# Designing a minibinder for an Anaerolinea response regulator receiver protein

The target is a response regulator receiver protein from Anaerolinea.

Target sequence: MMKIMLVDDDRTMQAILKTLLEMDKHQVVLWDGTSESDIFAQIVQEMPDLILLDYYLRDRNGIEIVKQLRQEPQTSHIRVIMTSGQYLRDECLEAGADAFLLKPYMPDELLRLLHQVQQNG

Starting binder sequence: SAQKRIYELALPLLKAIFTLSREEFERLYDETKREIARIEAEGAGGPDPRHYRMLRFIRRRYRRRLQ

Backbone model:
Amino acid sequence: MMKIMLVDDDRTMQAILKTLLEMDKHQVVLWDGTSESDIFAQIVQEMPDLILLDYYLRDRNGIEIVKQLRQEPQTSHIRVIMTSGQYLRDECLEAGADAFLLKPYMPDELLRLLHQVQQNG
Amino acid sequence: SAQKRIYELALPLLKAIFTLSREEFERLYDETKREIARIEAEGAGGPDPRHYRMLRFIRRRYRRRLQ
């Protein structure tokens, strides 16, 4: 059981993922991308085990978030799967992401990747 | 886009795991599969087997819950 934070503006996929992850007994926290609060501050407040992080955020680049997470000792262990509609796998992994998932993806692809990331922990 | 329409078809099926009887779920599953085929037939890209793999994944979750 993990605490998983979903950071993406696709409400339908978020609903699908939340349902599937909760069936597997995970705790899910949604970030809708419309909040004016600093996303890094909210990550620290929630302290998730894993974040699904969109590369394009409203006011920030997801790679900047990953780099910031890796620089701070209290958050450097948080697992990060990055997503994008552009093929940016190498850039995301270089920034410190644990995995990359190209959009569009199916929910079973994410769940498989999440299991792989969990096993490598 | 066609992909968002397909997600929108999958979500009701997933939510039905908790509410529908087996007969109702299997009927919705078959209807969802047919609707995805129509969407794919409208597009230039052709069928994507990942869509049907996703549907089978959802059906497996339903059947496992019954056990």
């Amino acid at each position: 059981m993990m605490k998983i934070m979903l950071v993406d503006d696709d409400r339908t996929m978020q609903a699908i993922l939340k349902t599937l992850l909760e069936m597997d007994k995970h705790q899910v926290v949604l970030w809708d991308g419309t909040s004016e609060s600093d996303i890094f501050a909210q990550i620290v407040q929630e302290m998730p085990d894993l974040i699904l992080l969109d590369y394009y955020l409203r006011d920030r680049n997801g790679i900047e978030i990953v780099k910031q997470l890796r620089q701070e000792p209290q958050t450097s262990h948080i697992r990060v799967i990055m997503t994008s509609g552009q093929y940016l796998r190498d850039e995301c992994l270089e920034a410190g992401a644990d995995a990359f998932l190209l959009k569009p993806y199916m929910p079973d692809e994410l769940l498989r990747l999440l299991h792989q990331v969990q096993q490598n922990g | 886009s066609a992909q968002k329409r397909i997600y929108e078809l999958a979500l009701p099926l997933l939510k039905a795991i908790f509410t529908l009887s087996r007969e109702e779920f299997e009927r919705l599953y078959d209807e969802t599969k047919r609707e995805i085929a129509r969407i794919e037939a409208e597009g230039a890209g052709g069928p994507d087997p990942r869509h049907y793999r996703m549907l089978r994944f959802i059906r497996r979750r339903y059947r496992r819950r019954l056990q």

Every structure and every effect on binding described here comes from a computer model's assessment of the interface, not from measurement.

## Design 1: E to A at position 8

What happens when alanine replaces E8 in the starting binder's first helix?

Prediction: Affinity is lower, and the starting binder remains the parent, the best design so far. E8 rests against target T12. Alanine may be too short to do so, though the variant cannot be placed reliably.

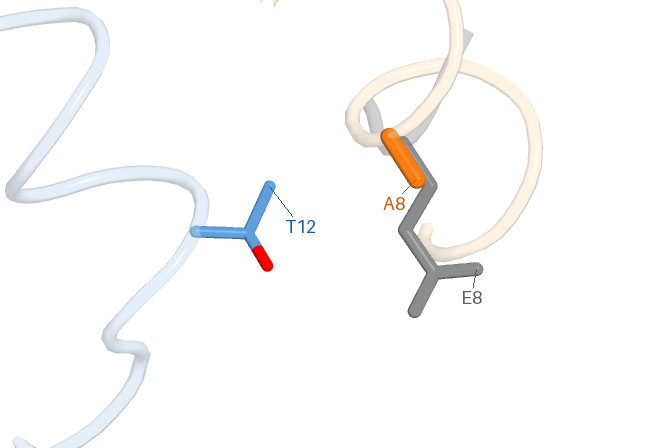
E to A at binder position 8 beside target T12, with the old side chain gray, the new one orange and target residues blue. Only one of the repeated predictions is pictured each time, with dashes for its possible hydrogen bonds; the text follows the consensus of the predictions, so the two can differ.

## Design 2: R to E at position 53

How does a charge reversal in the binder's third helix fare?

Prediction: It lowers affinity. R53 forms salt bridges with target D108 and E109. The new binding mode is uncertain, but glutamate would probably be repelled by these acids.

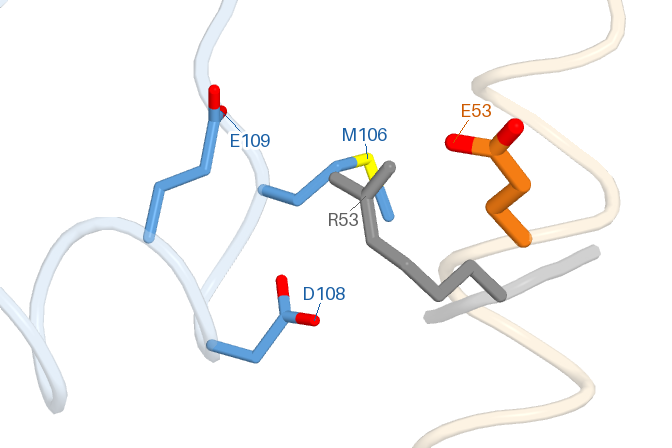
R to E at position 53, with target M106, D108 and E109.

## Design 3: R to W at position 61

What does tryptophan do further along the third helix?

Prediction: Affinity falls. R61 lies against target L20 and M23 and pairs with D24. Tryptophan offers nonpolar surface but no positive charge, which may be why no dependable pose emerges.

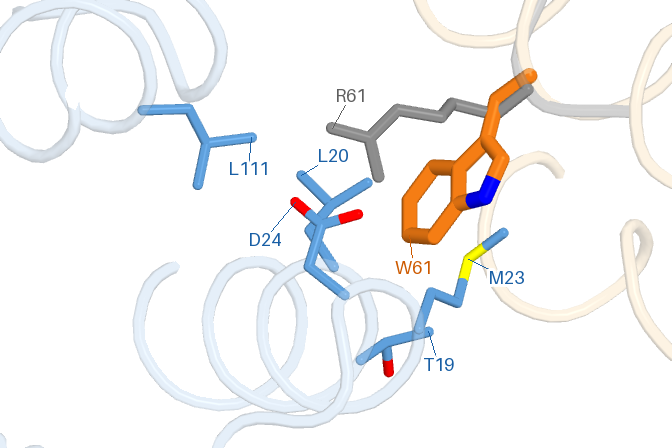
R to W at position 61, overlaid on the parent's pose, with target L20, M23 and D24.

## Design 4: Y to T at position 7, R to E at position 50

What follows from these replacements in the first and third helices?

Prediction: Affinity is far lower. Y7 touches target M13 and M106 and hydrogen-bonds to the Y105 backbone, while R50 bonds to the target's P104 backbone and pairs with E109. Threonine lacks the ring and glutamate reverses the charge, so either could be responsible. The pose is unresolved.

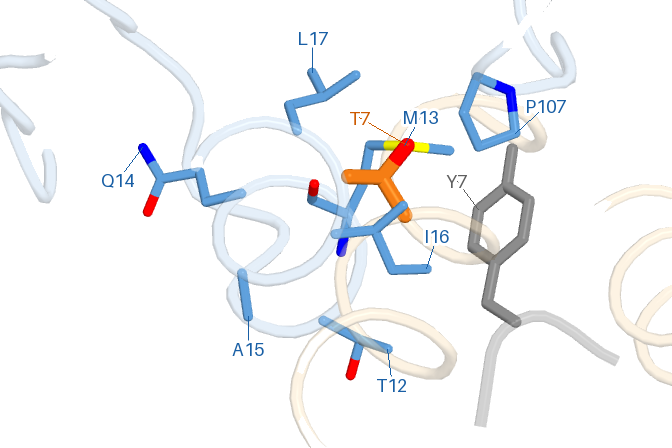
Y to T at position 7, overlaid on the parent's pose, with target residues including M13, I16 and P107.

## Design 5: Q to A at position 3, L to N at position 11

How does the binder respond to these first-helix replacements?

Prediction: The pair gives lower affinity. Q3 leans on target P104, and L11 on T12, A15 and I16. Alanine loses reach and asparagine brings polarity to a largely nonpolar patch, but their effects cannot be separated and the docking is uncertain.

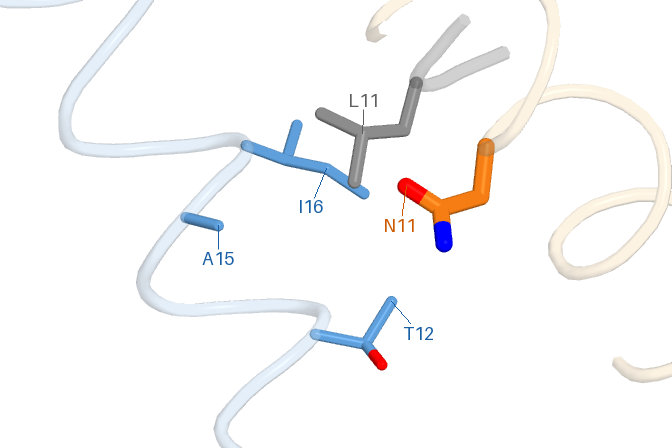
L to N at position 11, with target T12, A15 and I16.

## Design 6: F to E at position 18

What if a first-helix aromatic residue becomes an acid?

Prediction: Affinity is higher, and this design becomes the parent. F18 sits against target T19 and M23, whereas E18 has no persistent partner. The contacts do not explain the gain, although the ring is evidently dispensable.

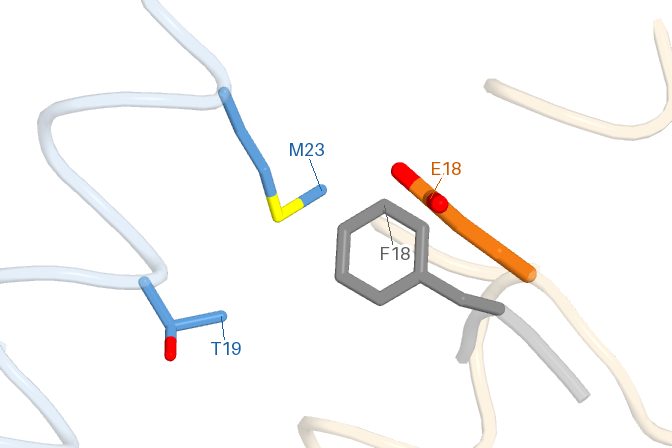
F to E at position 18, with target T19 and M23.

## Design 7: K to R at position 4

With E18 in place, what does exchanging basic residues in the first helix do?

Prediction: Affinity comes out lower. K4 only grazes target D10, and R4 forms a salt bridge with it. Elsewhere, however, binder Y7 leaves target T12 and binder R50 loses its bridge to target E109. Those losses may outweigh the new pairing.

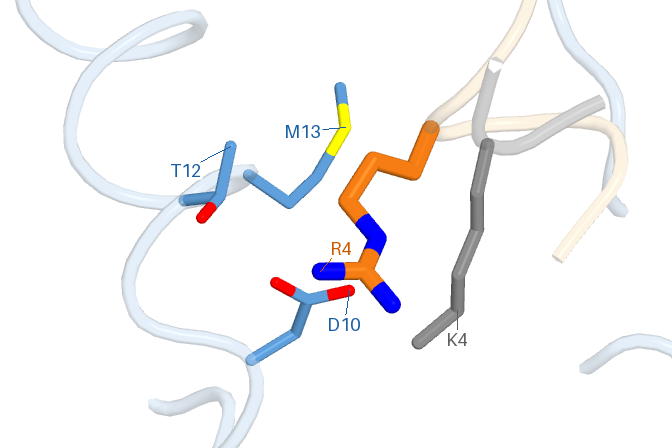
K to R at position 4, with target D10, T12 and M13.

## Design 8: E to K at position 8

How does lysine compare with glutamate here?

Prediction: Lysine gives lower affinity. E8 packs against target T12, but K8 scarcely reaches it, and binder Y7 loses contact with T12 too. As with alanine, looser packing around this threonine is a plausible cause.

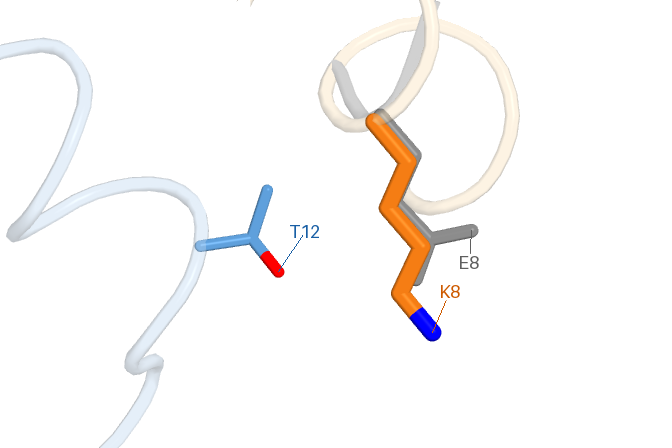
E to K at position 8, with target T12.

## Design 9: K to E at position 15

What is the effect of reversing this first-helix charge?

Prediction: Affinity drops, and the binder's placement becomes doubtful. K15 merely brushes target T19, too little contact to explain the result. Added negative charge may suit this acidic target poorly, although position 18 accepts it.

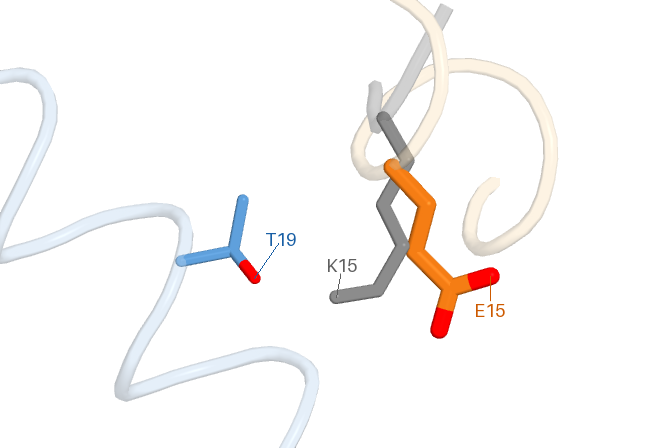
K to E at position 15, with target T19.

## Design 10: K to Y at position 4, K to E at position 15

What happens when both lysines are replaced?

Prediction: Affinity is much lower, with no trustworthy pose. K4 and K15 only skim target D10 and T19, respectively. The drop exceeds that with E15 alone, suggesting that tyrosine adds a cost, perhaps through its bulk or the loss of positive charge near D10.

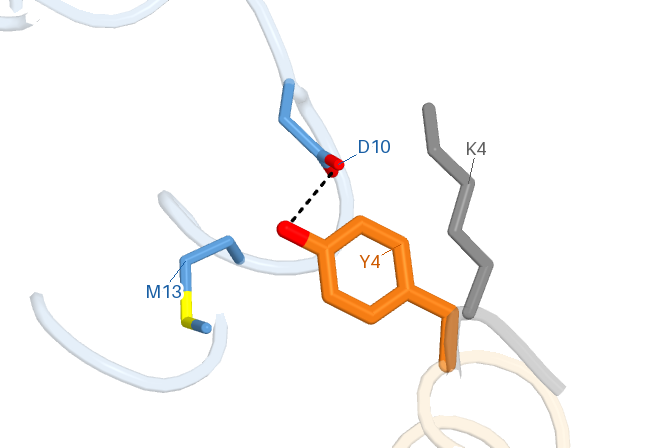
K to Y at position 4, with target D10 and M13.

## Design 11: R to S at position 61

How does a small polar residue fare in the third helix?

Prediction: Affinity is far lower, and the model cannot settle on a pose. The parent's R61 pairs with target D24. Neither serine nor the earlier tryptophan can form that salt bridge, which suggests that the position needs a long, positive side chain.

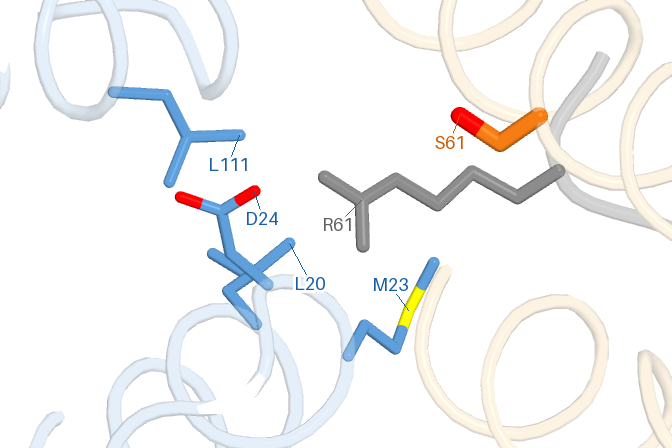
R to S at position 61, with target L20, M23, D24 and L111.

## Design 12: L to F at position 14, R to Y at position 50

What do aromatic replacements in the first and third helices bring?

Prediction: Together they lower affinity. L14 nestles against target I16, T19 and L20, where phenylalanine may be too bulky. Tyrosine cannot reproduce the salt bridge from R50 to target E109 and may also miss the P104 backbone. The pose is unclear, and either replacement could be the cause.

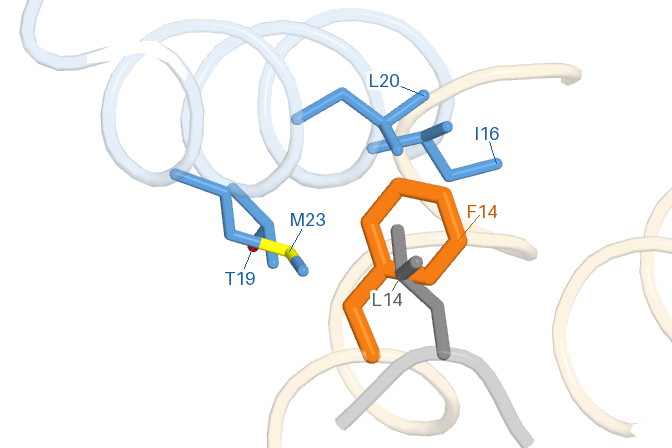
L to F at position 14, overlaid on the parent's pose, with target I16, T19, L20 and M23.

## Design 13: R to K at position 50

What happens when this side chain changes but keeps its charge?

Prediction: Affinity is sharply lower, and the docking is unreliable. Arginine's broad guanidinium group can engage the target's P104 backbone and E109 together, which lysine's single amino group may not manage. Every replacement tried here lacks that group, though this does not explain why lysine fares worse than the design containing tyrosine.

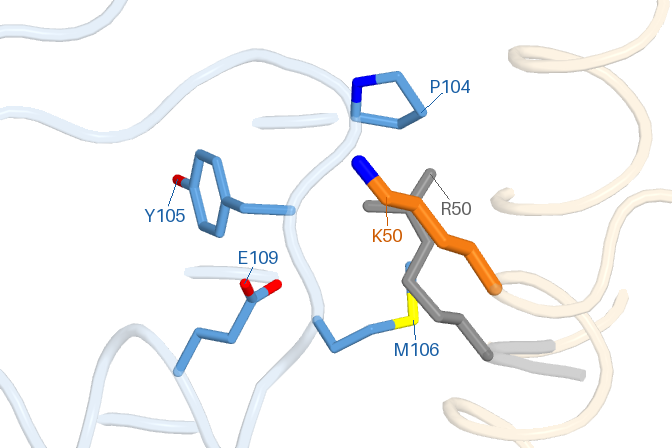
R to K at position 50, with target P104, Y105, M106 and E109.

## Design 14: F to W at position 57

What does a larger ring do in the third helix?

Prediction: Affinity is higher, making this the new parent. F57 contacts target L20, D108 and L111, while W57 keeps the latter pair and trades L20 for P107.

The binder also shifts. Its Q3 gains target M13 and a hydrogen bond to the Y105 backbone, and its K4 meets T12. Meanwhile binder Y7, L11 and L14 leave target T12, A15 and I16, respectively. The broader indole may fit this largely nonpolar patch better, but the gain could also come from the repositioning.

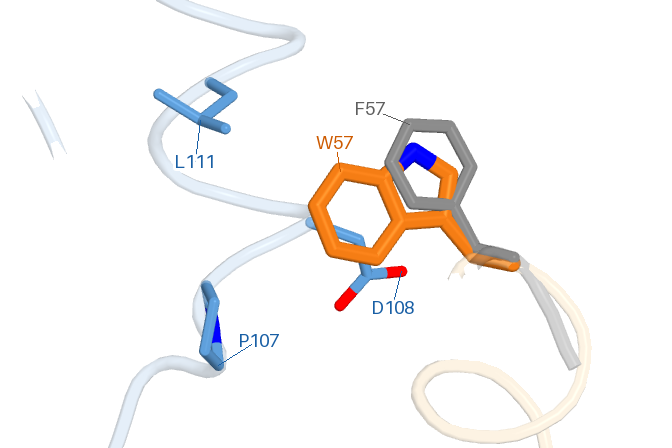
F to W at position 57, with the old binder overlaid on the new pose beside target P107, D108 and L111.

## Design 15: Y to F at position 7, H to E at position 51

How do these replacements affect the parent carrying E18 and W57?

Prediction: Affinity is about the same, so the parent stays. Without the hydroxyl, F7 loses hydrogen bonds to the target's Y105 and M106 backbone, as well as packing against M106. It still touches M13, I16, L17, L20, Y105 and P107.

E51 rests on target M106 as H51 does. Binder A2 and I6 gain target P104, I6 also gains M106, and binder K4 loses target I16. The retained ring and new packing may offset the missing bonds.

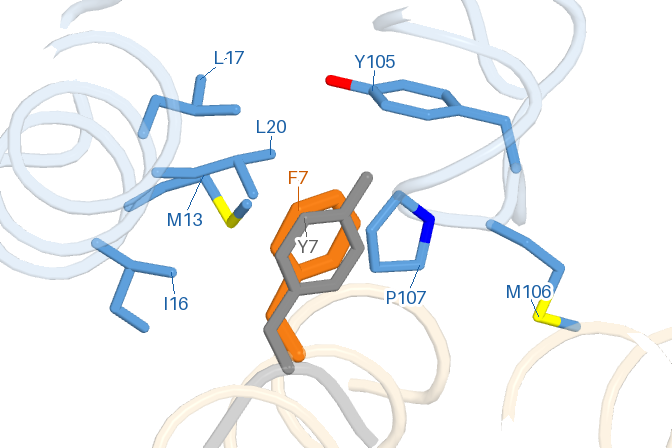
Y to F at position 7, with target residues including M13, I16, Y105 and M106.

## Design 16: L to V at position 14, A to L at position 41

What comes of a smaller residue in the first helix and a larger one in the second?

Prediction: Affinity is far higher, and both replacements pass into the new parent. L14 touches target M23 in the previous parent, whereas V14 sits against T19 and L20. Neither A41 nor L41 makes lasting contact with the target.

The pose moves again. Binder Y7 gains target D10 and T12, and binder L11 gains T12. Binder Q3 gives up target M13 and the Y105 backbone, and K4 loses a salt bridge to D10. Compact valine may seat the helix better, or L41 may stabilize the binder's fold, but neither is tested alone.

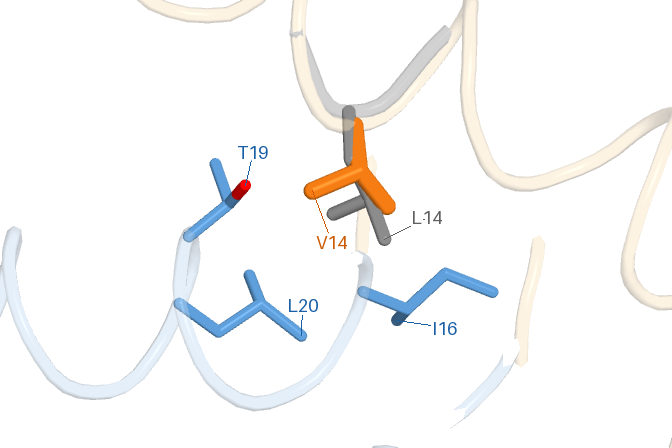
L to V at position 14, with the old binder overlaid on the new pose beside target I16, T19 and L20.

## Design 17: R to K at position 53

How does lysine perform at this third-helix position?

Prediction: Affinity is essentially unchanged, and the parent is kept. R53 bridges to target D108 and E109 and packs against E109, while K53 only grazes D108. Given the earlier result with glutamate, a compatible charge may matter more here than exact salt bridges.

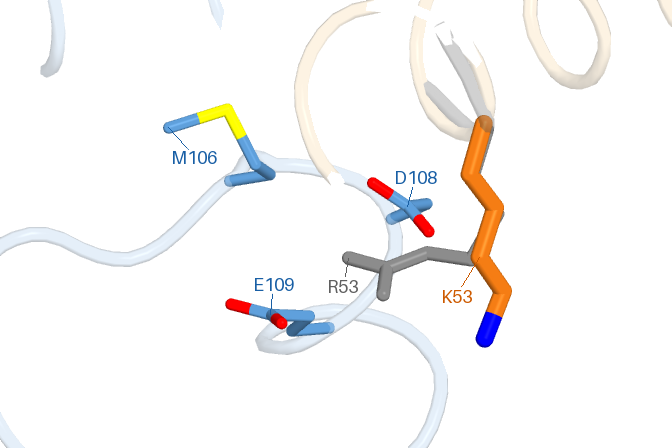
R to K at position 53, with target M106, D108 and E109.

## The resulting binder

Design 16 is the best overall, with a confidently modelled interface and far higher predicted affinity than the starting binder. It carries L to V at position 14, F to E at position 18, A to L at position 41 and F to W at position 57.

Final sequence: SAQKRIYELALPLVKAIETLSREEFERLYDETKREIARIELEGAGGPDPRHYRMLRWIRRRYRRRLQ

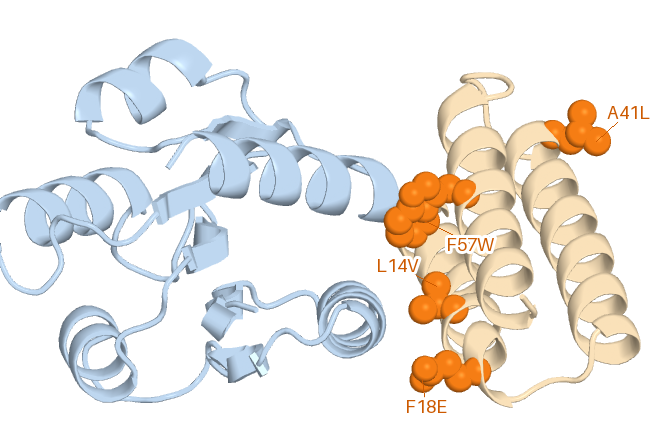
The final complex, with the target pale blue, the binder pale orange and side chains that differ from the start as orange spheres.

## What this target wants from a binder

The predictions favor nonpolar packing flanked by positive charges. In the binder's first helix, that means an aromatic ring at position 7 near target M13, leucine at 11 against T12, A15 and I16, and a compact nonpolar residue at 14 against T19 and L20. Evidence for these comes from paired replacements. Glutamate is preferred at binder positions 8 and 18, the latter touching target M23 in the final model.

In the third helix, the predictions favor tryptophan at 57 against target L20, D108 and L111, beside the untested binder M54 on target M106 and P107. They favor arginine at 50 for the target's P104 backbone and E109, arginine at 61 for D24, and either arginine or lysine at 53 near D108.

They argue against acids at binder positions 15 and 53, against replacing K4, R50 or R61, and against gaining a salt bridge at the expense of existing contacts.